# Mutating a minibinder against a Methanogenium DUF424 protein

A tyrosine sits near the C-terminal end of the target, a DUF424 family protein from Methanogenium, on a strand that offers both aromatic surface and backbone hydrogen bonding. The starting binder was a helical protein of 90 residues.

Target sequence: MYMKIHRYSGVGHIVAVCDTELLNTTLTDEDLTIHVNEGFYGTTQCTDDEVKDAIMHASNCNLIGKKAIRIAIECGILDKNGYMMIGDVPHAQIYRT

Starting binder: GLKELKKKRKELKEEILKLYDEVFKEFSEEEKEKPKDSKKQNDLINVINILVFIAKETGLYDRLKKILGIVKRRHPRIFQIVEQGLLQNQ

Modelled complex:
Amino acid sequence: MYMKIHRYSGVGHIVAVCDTELLNTTLTDEDLTIHVNEGFYGTTQCTDDEVKDAIMHASNCNLIGKKAIRIAIECGILDKNGYMMIGDVPHAQIYRT
Amino acid sequence: GLKELKKKRKELKEEILKLYDEVFKEFSEEEKEKPKDSKKQNDLINVINILVFIAKETGLYDRLKKILGIVKRRHPRIFQIVEQGLLQNQ
């Protein structure tokens, strides 16, 4: 998986994760088009454990892909029904309190 | 002590409001002049993430509600993604 941590001094951080095959692809579902931008999701590949650790400590998460979503559900930070489909690709925003 | 923490919190809040206004201005100008592009839709989600985080840290939800009203009207599918995330973690 690709992962990027966006740090905002004094405010917190956002973790962006996408499945490896999705980077730089464009997802389309009717009137919705999402580009899986490497500037946002990054070009650094991370292990499952690295992703788990990062999302467990994040202020917010942006997750795209079946593997990224499965990991977030297994970690207990995303409800089993807390994602939306963009075509065949699950996507979720997680806003921690 | 507590007085120093309150002063530092107030100063941080003011800096966050400046950042919020800059991001909101760029978002509003982009929505008017550059209609949809797949890259722009992903950038919109990212901007909303930052604004939600700022609202949570400052308690200043009025500006977030204003932006989300615009997003709901112009990008209903992106609004659904954001709304689902907000409802899940309340």

All structures and binding effects described here were computed, and none was measured. Each candidate was made from, and compared with, the best design so far, called the parent. Mutations always refer to the binder.

## I48K/V82I/Q84M

Ile48 in helix 2 became a charged lysine, while Val82 and Gln84 in helix 4 became isoleucine and methionine. The starting design had no reliable pose, so their contacts were unknown. The candidate ranked worse and also lacked a dependable placement.

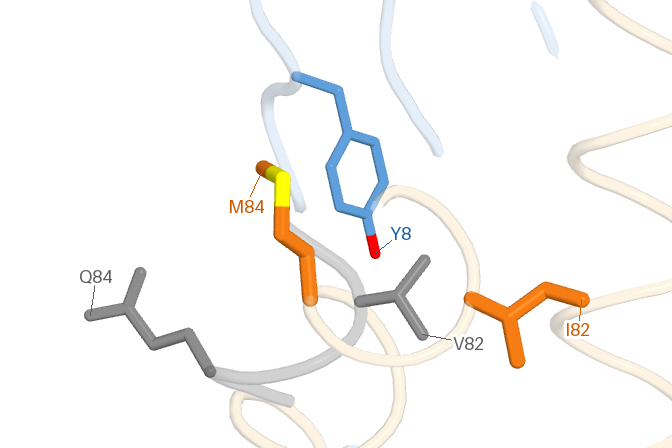
V82I and Q84M near target Tyr8, with the old binder overlaid on the new pose, old side chains in gray, new ones in orange and target residues in blue. In every panel, a dashed line is a polar contact in that particular model; the text counts only contacts that most of the models share.

## R77N/L86D/Q88E

These helix 4 mutations removed the positive charge of Arg77 and put acids in place of Leu86 and Gln88, none of which had known partners. The result was a predicted loss. Docking remained uncertain, leaving no contacts to explain it.

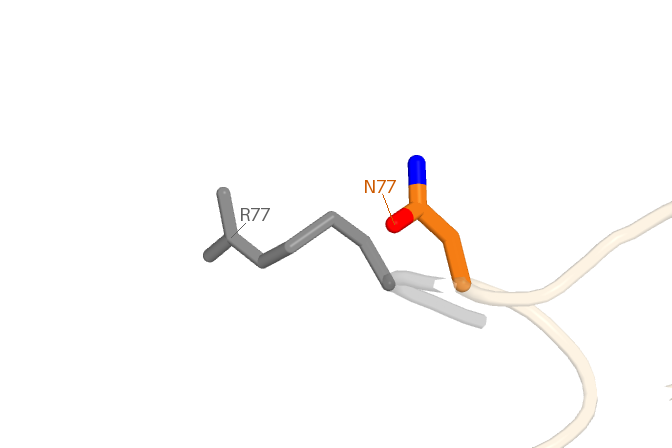
R77N, with the old binder overlaid on the new pose and no target residue close enough to draw.

## K8E/I78L

Lys8 in helix 1 had its charge reversed, and Ile78 in helix 4 was exchanged for its isomer. The pair was predicted to be deleterious, with the binder's placement still unresolved.

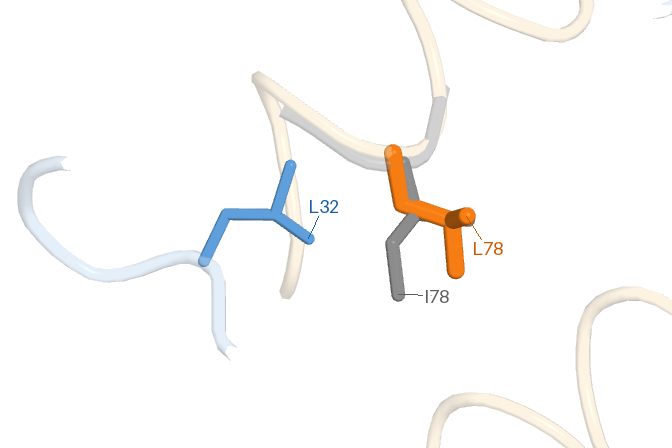
I78L beside target Leu32.

## K56N/V82M/N89I

Lys56 in helix 2 was shortened and neutralized, Val82 was lengthened, and polar Asn89 in helix 4 became hydrophobic. This candidate ranked below the parent. Neither had a trustworthy pose from which to read a cause.

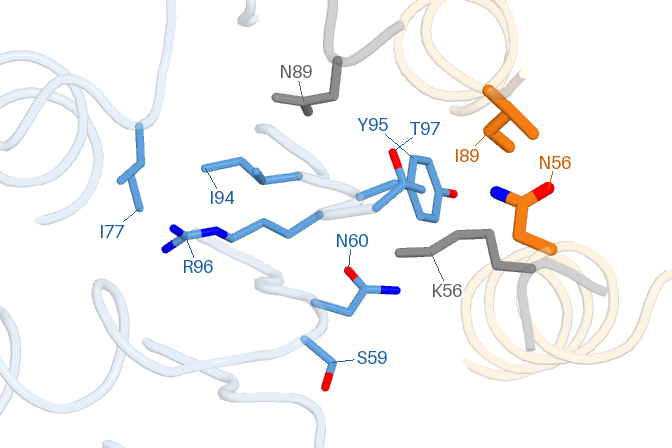
K56N and N89I with target residues including Asn60, Tyr95, Arg96 and Thr97.

## R77K/Q80E

In helix 4, Arg77 became another basic residue and Gln80 became its acidic counterpart. The mutations were predicted to be harmful, and no credible interface emerged.

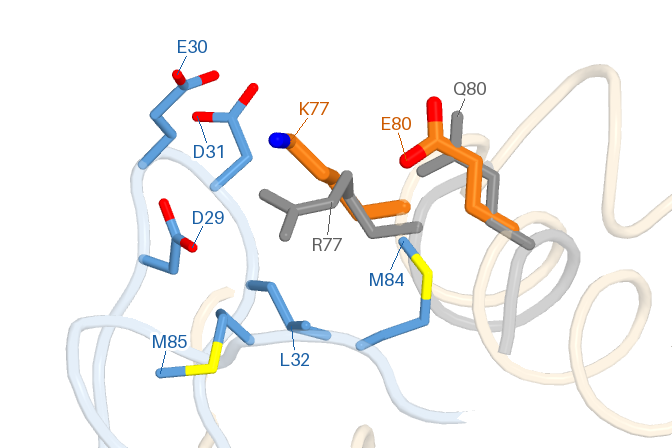
R77K and Q80E near target Asp29 to Leu32, Met84 and Met85.

## F53M/G85A

Phe53 in helix 2 traded its ring for a flexible chain, and Gly85 in helix 4 gained a methyl group. Neither had established contacts. The candidate ranked better and became the parent.

The binder now had a well-defined pose. Met53 nestled against target Tyr8, Val11, Gly12, His13, Ile14 and Ser59, while Ala85 met target Gln93 and Tyr95. Methionine may follow this uneven surface more easily than a rigid ring, and alanine generally stabilizes a helix relative to glycine. Their separate contributions were not tested.

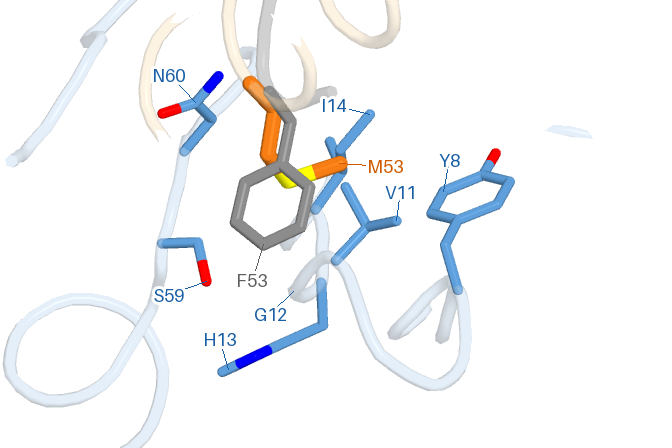
F53M among target Tyr8, Val11 to Ile14, Ser59 and Asn60.

## K56S/V82A

Two side chains were trimmed. Lys56 had hydrogen-bonded to the backbone of target Tyr95 and lain against target Thr97, while Val82 had packed on that tyrosine. A large predicted loss followed, and the pose became uncertain again. The shorter residues probably could not reach this end of the target, though either mutation might have been responsible.

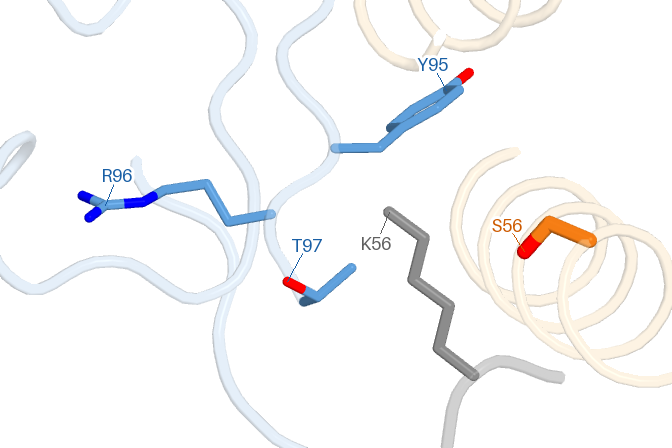
K56S near target Tyr95, Arg96 and Thr97, with the candidate overlaid on the parent's pose.

## S38G/N42Q/N49S

All three positions lay in helix 2. Ser38 had touched target Thr33 and His35, and Asn42 had bonded to the His35 backbone. Asn49 had contacted target Ile14 and Tyr95 and hydrogen-bonded to Asn60 and Gln93. The combination was predicted to be beneficial and was carried forward.

Gly38 formed a backbone-to-backbone hydrogen bond with target His35, perhaps because losing the side chain allowed a closer approach. Gln42 only grazed the target, and Ser49 kept the bonds to target Asn60 while giving up the other contacts. Elsewhere, binder Asn89 gained a bond to the target Tyr95 backbone, and binder Gln84 lost one to the Tyr83 backbone. No single mutation could be credited.

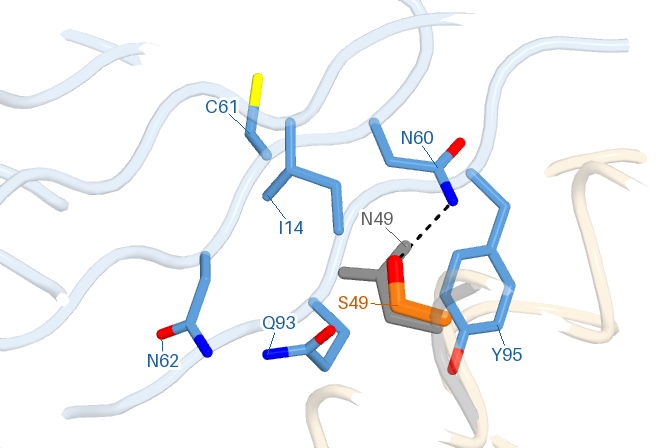
N49S with target Ile14, Asn60, Asn62, Gln93 and Tyr95.

## K8E/E15K/K39D

Three charges were reversed. Lys8 and Glu15 in helix 1 had no persistent target contacts, and Lys39 in helix 2 only brushed target His35 and Asn37. The set was predicted to be neutral, so the parent stayed. Asp39 packed against His35 and hydrogen-bonded to Asn37, showing that added contacts need not raise a design's rank.

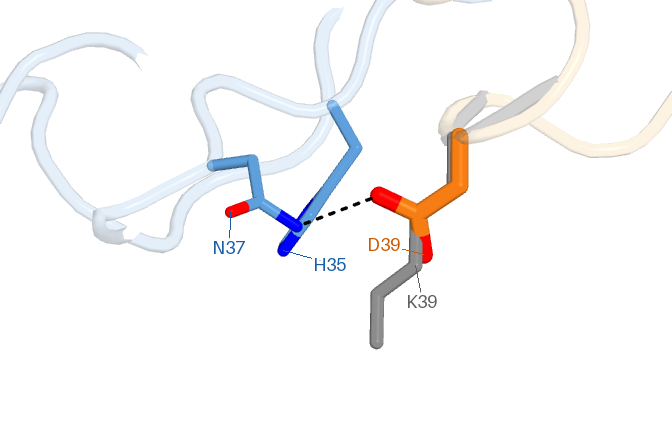
K39D beside target His35 and Asn37.

## E57I/L86A

Glu57 in helix 2, which rested on target Val11, became hydrophobic. Leu86, which rested on target Tyr95, was cut back to alanine. The candidate ranked worse. Ile57 still met Val11, but Ala86 hardly reached the tyrosine, and binder Val82 lost its contact there too. Thinner packing around that ring plausibly outweighed small additions elsewhere.

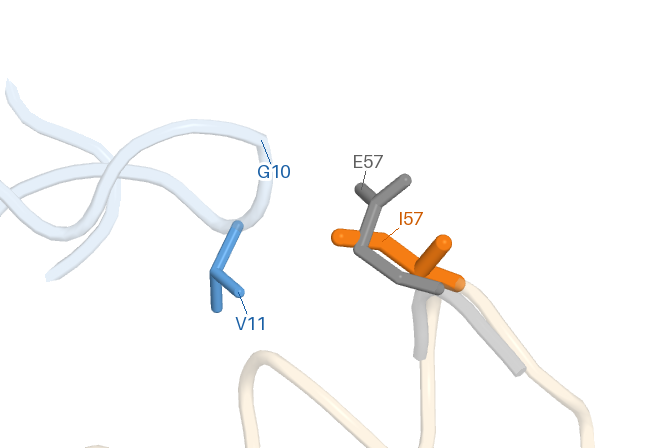
E57I next to target Gly10 and Val11.

## S28K/P35E

Ser28 in helix 1 and Pro35 in the following loop, neither in steady contact with the target, both became charged. This gave a predicted gain and a new parent. The new side chains also stayed clear of the target, although binder Ile16 now packed against target Val11. An indirect effect on the binder's shape is possible, but the contacts do not settle the cause.

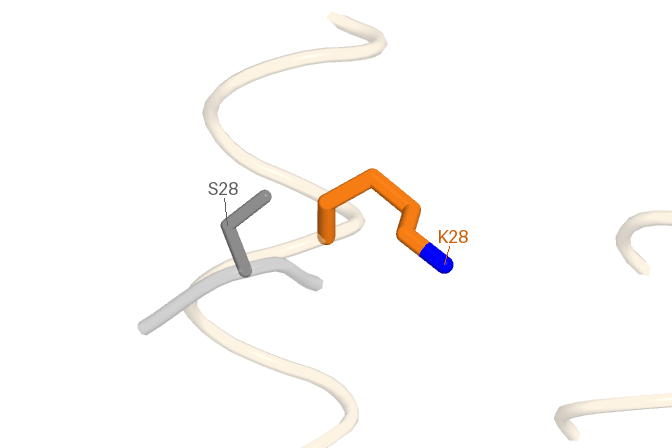
S28K, with the old binder overlaid on the new pose and no target residue within drawing range.

## K39D/Q84I

Lys39 had lightly touched target His35. Gln84 had hydrogen-bonded to the backbone of target Asn81 and packed against Gly82 and Tyr83. Replacing them was predicted to be harmful. Asp39 again engaged target His35 and Asn37, whereas Ile84 retained only the Gly82 contact. Since K39D had appeared in a neutral set, suspicion falls on isoleucine, whose side chain cannot hydrogen-bond.

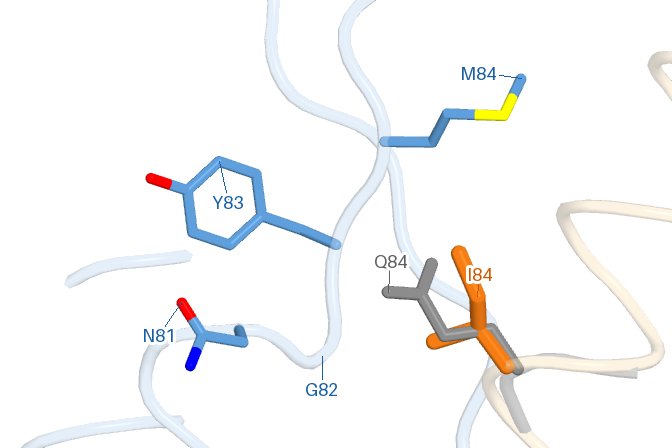
Q84I against target Asn81, Gly82, Tyr83 and Met84.

## E29K/Q88N

Glu29 in helix 1, away from the interface, became lysine. Gln88, which packed on target Leu78 and Asp79 and bonded to the Asp79 backbone, was shortened by one carbon. The candidate ranked far worse.

Asn88 bonded instead to the backbones of target Gly82 and Gln93, while binder Gln84 lost its hold on target Asn81 and Tyr83. Glutamine's reach may have kept this polar network in place, though an effect of E29K cannot be excluded.

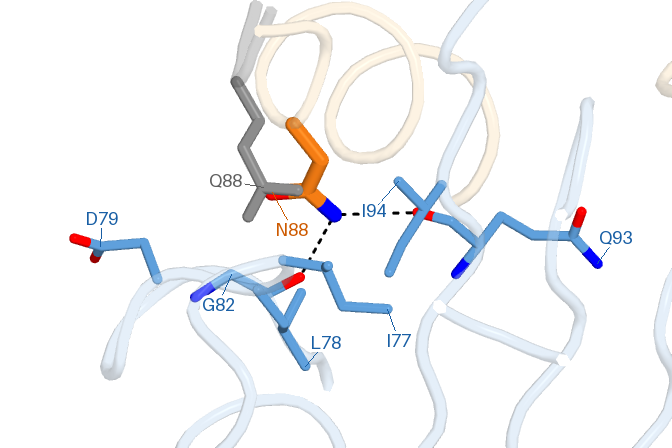
Q88N among target Leu78, Asp79, Gly82, Gln93 and Ile94.

## E57K/R77K/Q84I

Glu57 had skimmed target Gly10 and Val11, and Gln84 had held the target loop at Asn81. Arg77 had formed salt bridges with target Asp29 and Glu30, bonded to the Asp29 backbone and packed on Leu32. Changing all three was predicted to be strongly deleterious.

Lys57 gained bonds to the backbones of target Gly10 and Val11. However, Lys77 lost its backbone bond and the Glu30 bridge, and Ile84 again lacked the Asn81 bond. Weakening two polar anchors together probably cost more than Lys57 added.

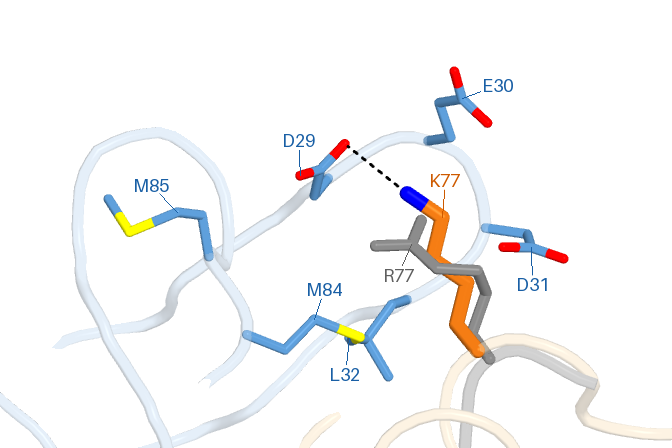
R77K facing target Asp29, Glu30, Leu32 and Met84.

## N46F/Q80K

Asn46 in helix 2 had touched target Phe40 and hydrogen-bonded to Asn62, while Gln80 had lain against target Met84. Their replacement brought a predicted loss. Lys80 kept its contact, and Phe46 spread across target His6, Tyr8, Ile14 and Phe40. Yet the Asn62 bond vanished, as did the side-chain bond from binder Ser49 to target Asn60. The extra packing may not have repaid those polar losses.

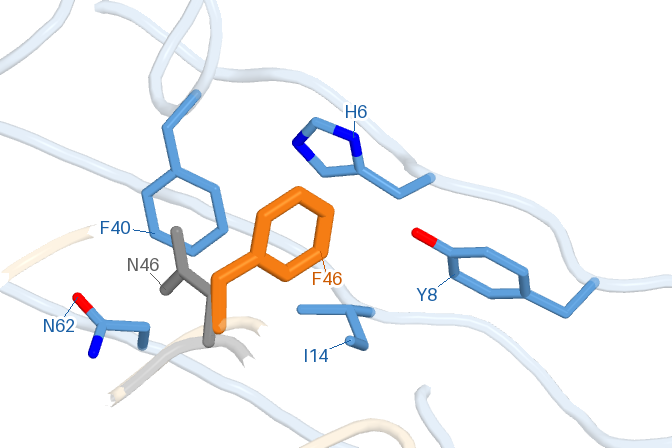
N46F surrounded by target His6, Tyr8, Ile14, Phe40 and Asn62.

## V82I/L86W

Val82 and Leu86, both packed against target Tyr95, were enlarged. The candidate ranked worse. Both replacements still touched the tyrosine and found no additional partner. Crowding is possible, but the contacts offer no clear explanation.

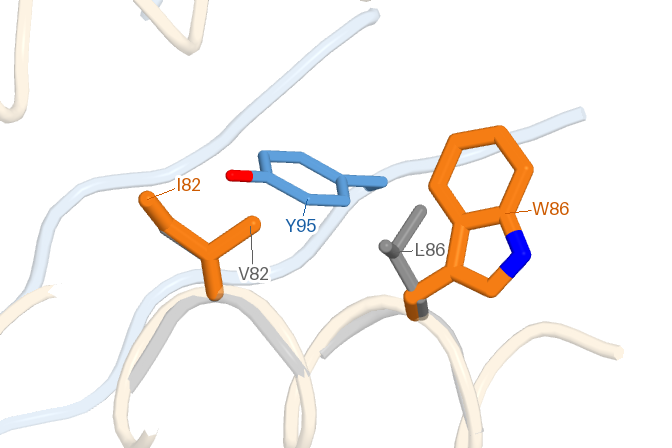
V82I and L86W beside target Tyr95.

## N46F/R77K

These mutations replaced Asn46, the partner of target Phe40 and Asn62, and Arg77, the partner of target Asp29, Glu30 and Leu32. The predicted loss was large.

Phe46 again exchanged its hydrogen bond for broader packing. Lys77 kept both salt bridges this time but still missed the Asp29 backbone, and binder Ile45, Ile54 and Ile81 each lost a contact. Arginine's branched tip may supply bonding that charge alone cannot, although R77K was never tested by itself.

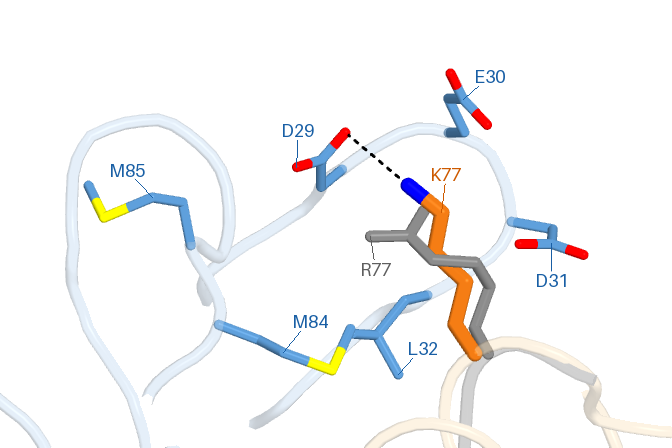
R77K with target Asp29, Glu30, Asp31 and Leu32.

## What the predictions favor for this target

The best design carried S28K/P35E/S38G/N42Q/N49S/F53M/G85A. It ranked far better than the start and had a confidently predicted interface.

Final binder: GLKELKKKRKELKEEILKLYDEVFKEFKEEEKEKEKDGKKQQDLINVISILVMIAKETGLYDRLKKILGIVKRRHPRIFQIVEQALLQNQ

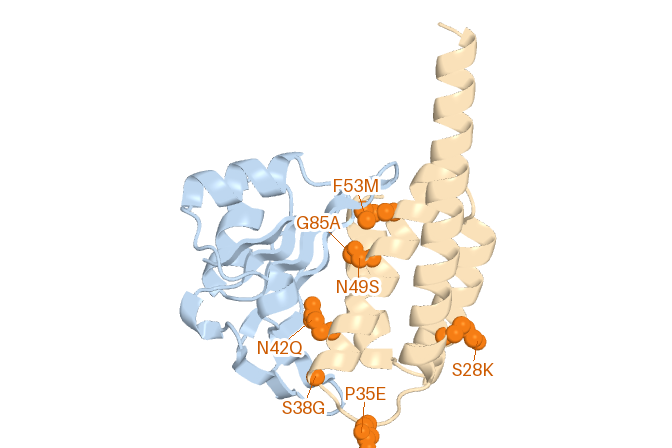
The final complex, with the target in pale blue, the binder in pale orange and side chains that differ from the start as orange spheres.

The predictions favor an interface built mainly from helices 2 and 4, with moderately sized hydrophobic residues at its center. Flexible Met53 covered the target surface from Tyr8 to Ile14. Binder Val52, Val82, Ala85 and Leu86 surrounded target Tyr95, and binder Ile81 lay across target Leu32, Met84, His91 and Gln93.

Around this packing, the predictions favor polar groups of the appropriate reach. In helix 2, Gly38 met the target His35 backbone, Asn46 and Ser49 paired with target Asn62 and Asn60, and Lys56 reached the target's C-terminal backbone. In helix 4, Arg77 engaged acidic target Asp29 and Glu30, while Gln84, Gln88 and Asn89 bonded to the target backbone at Asn81, Asp79 and Tyr95, respectively.

Because mutations came in groups, these preferences remain inferences. The predictions argue against shrinking or enlarging the side chains at binder positions 82 and 86, shortening Lys56 or Gln88, substituting lysine for Arg77, and trading the hydrogen bonds of Asn46 or Gln84 for hydrophobic bulk.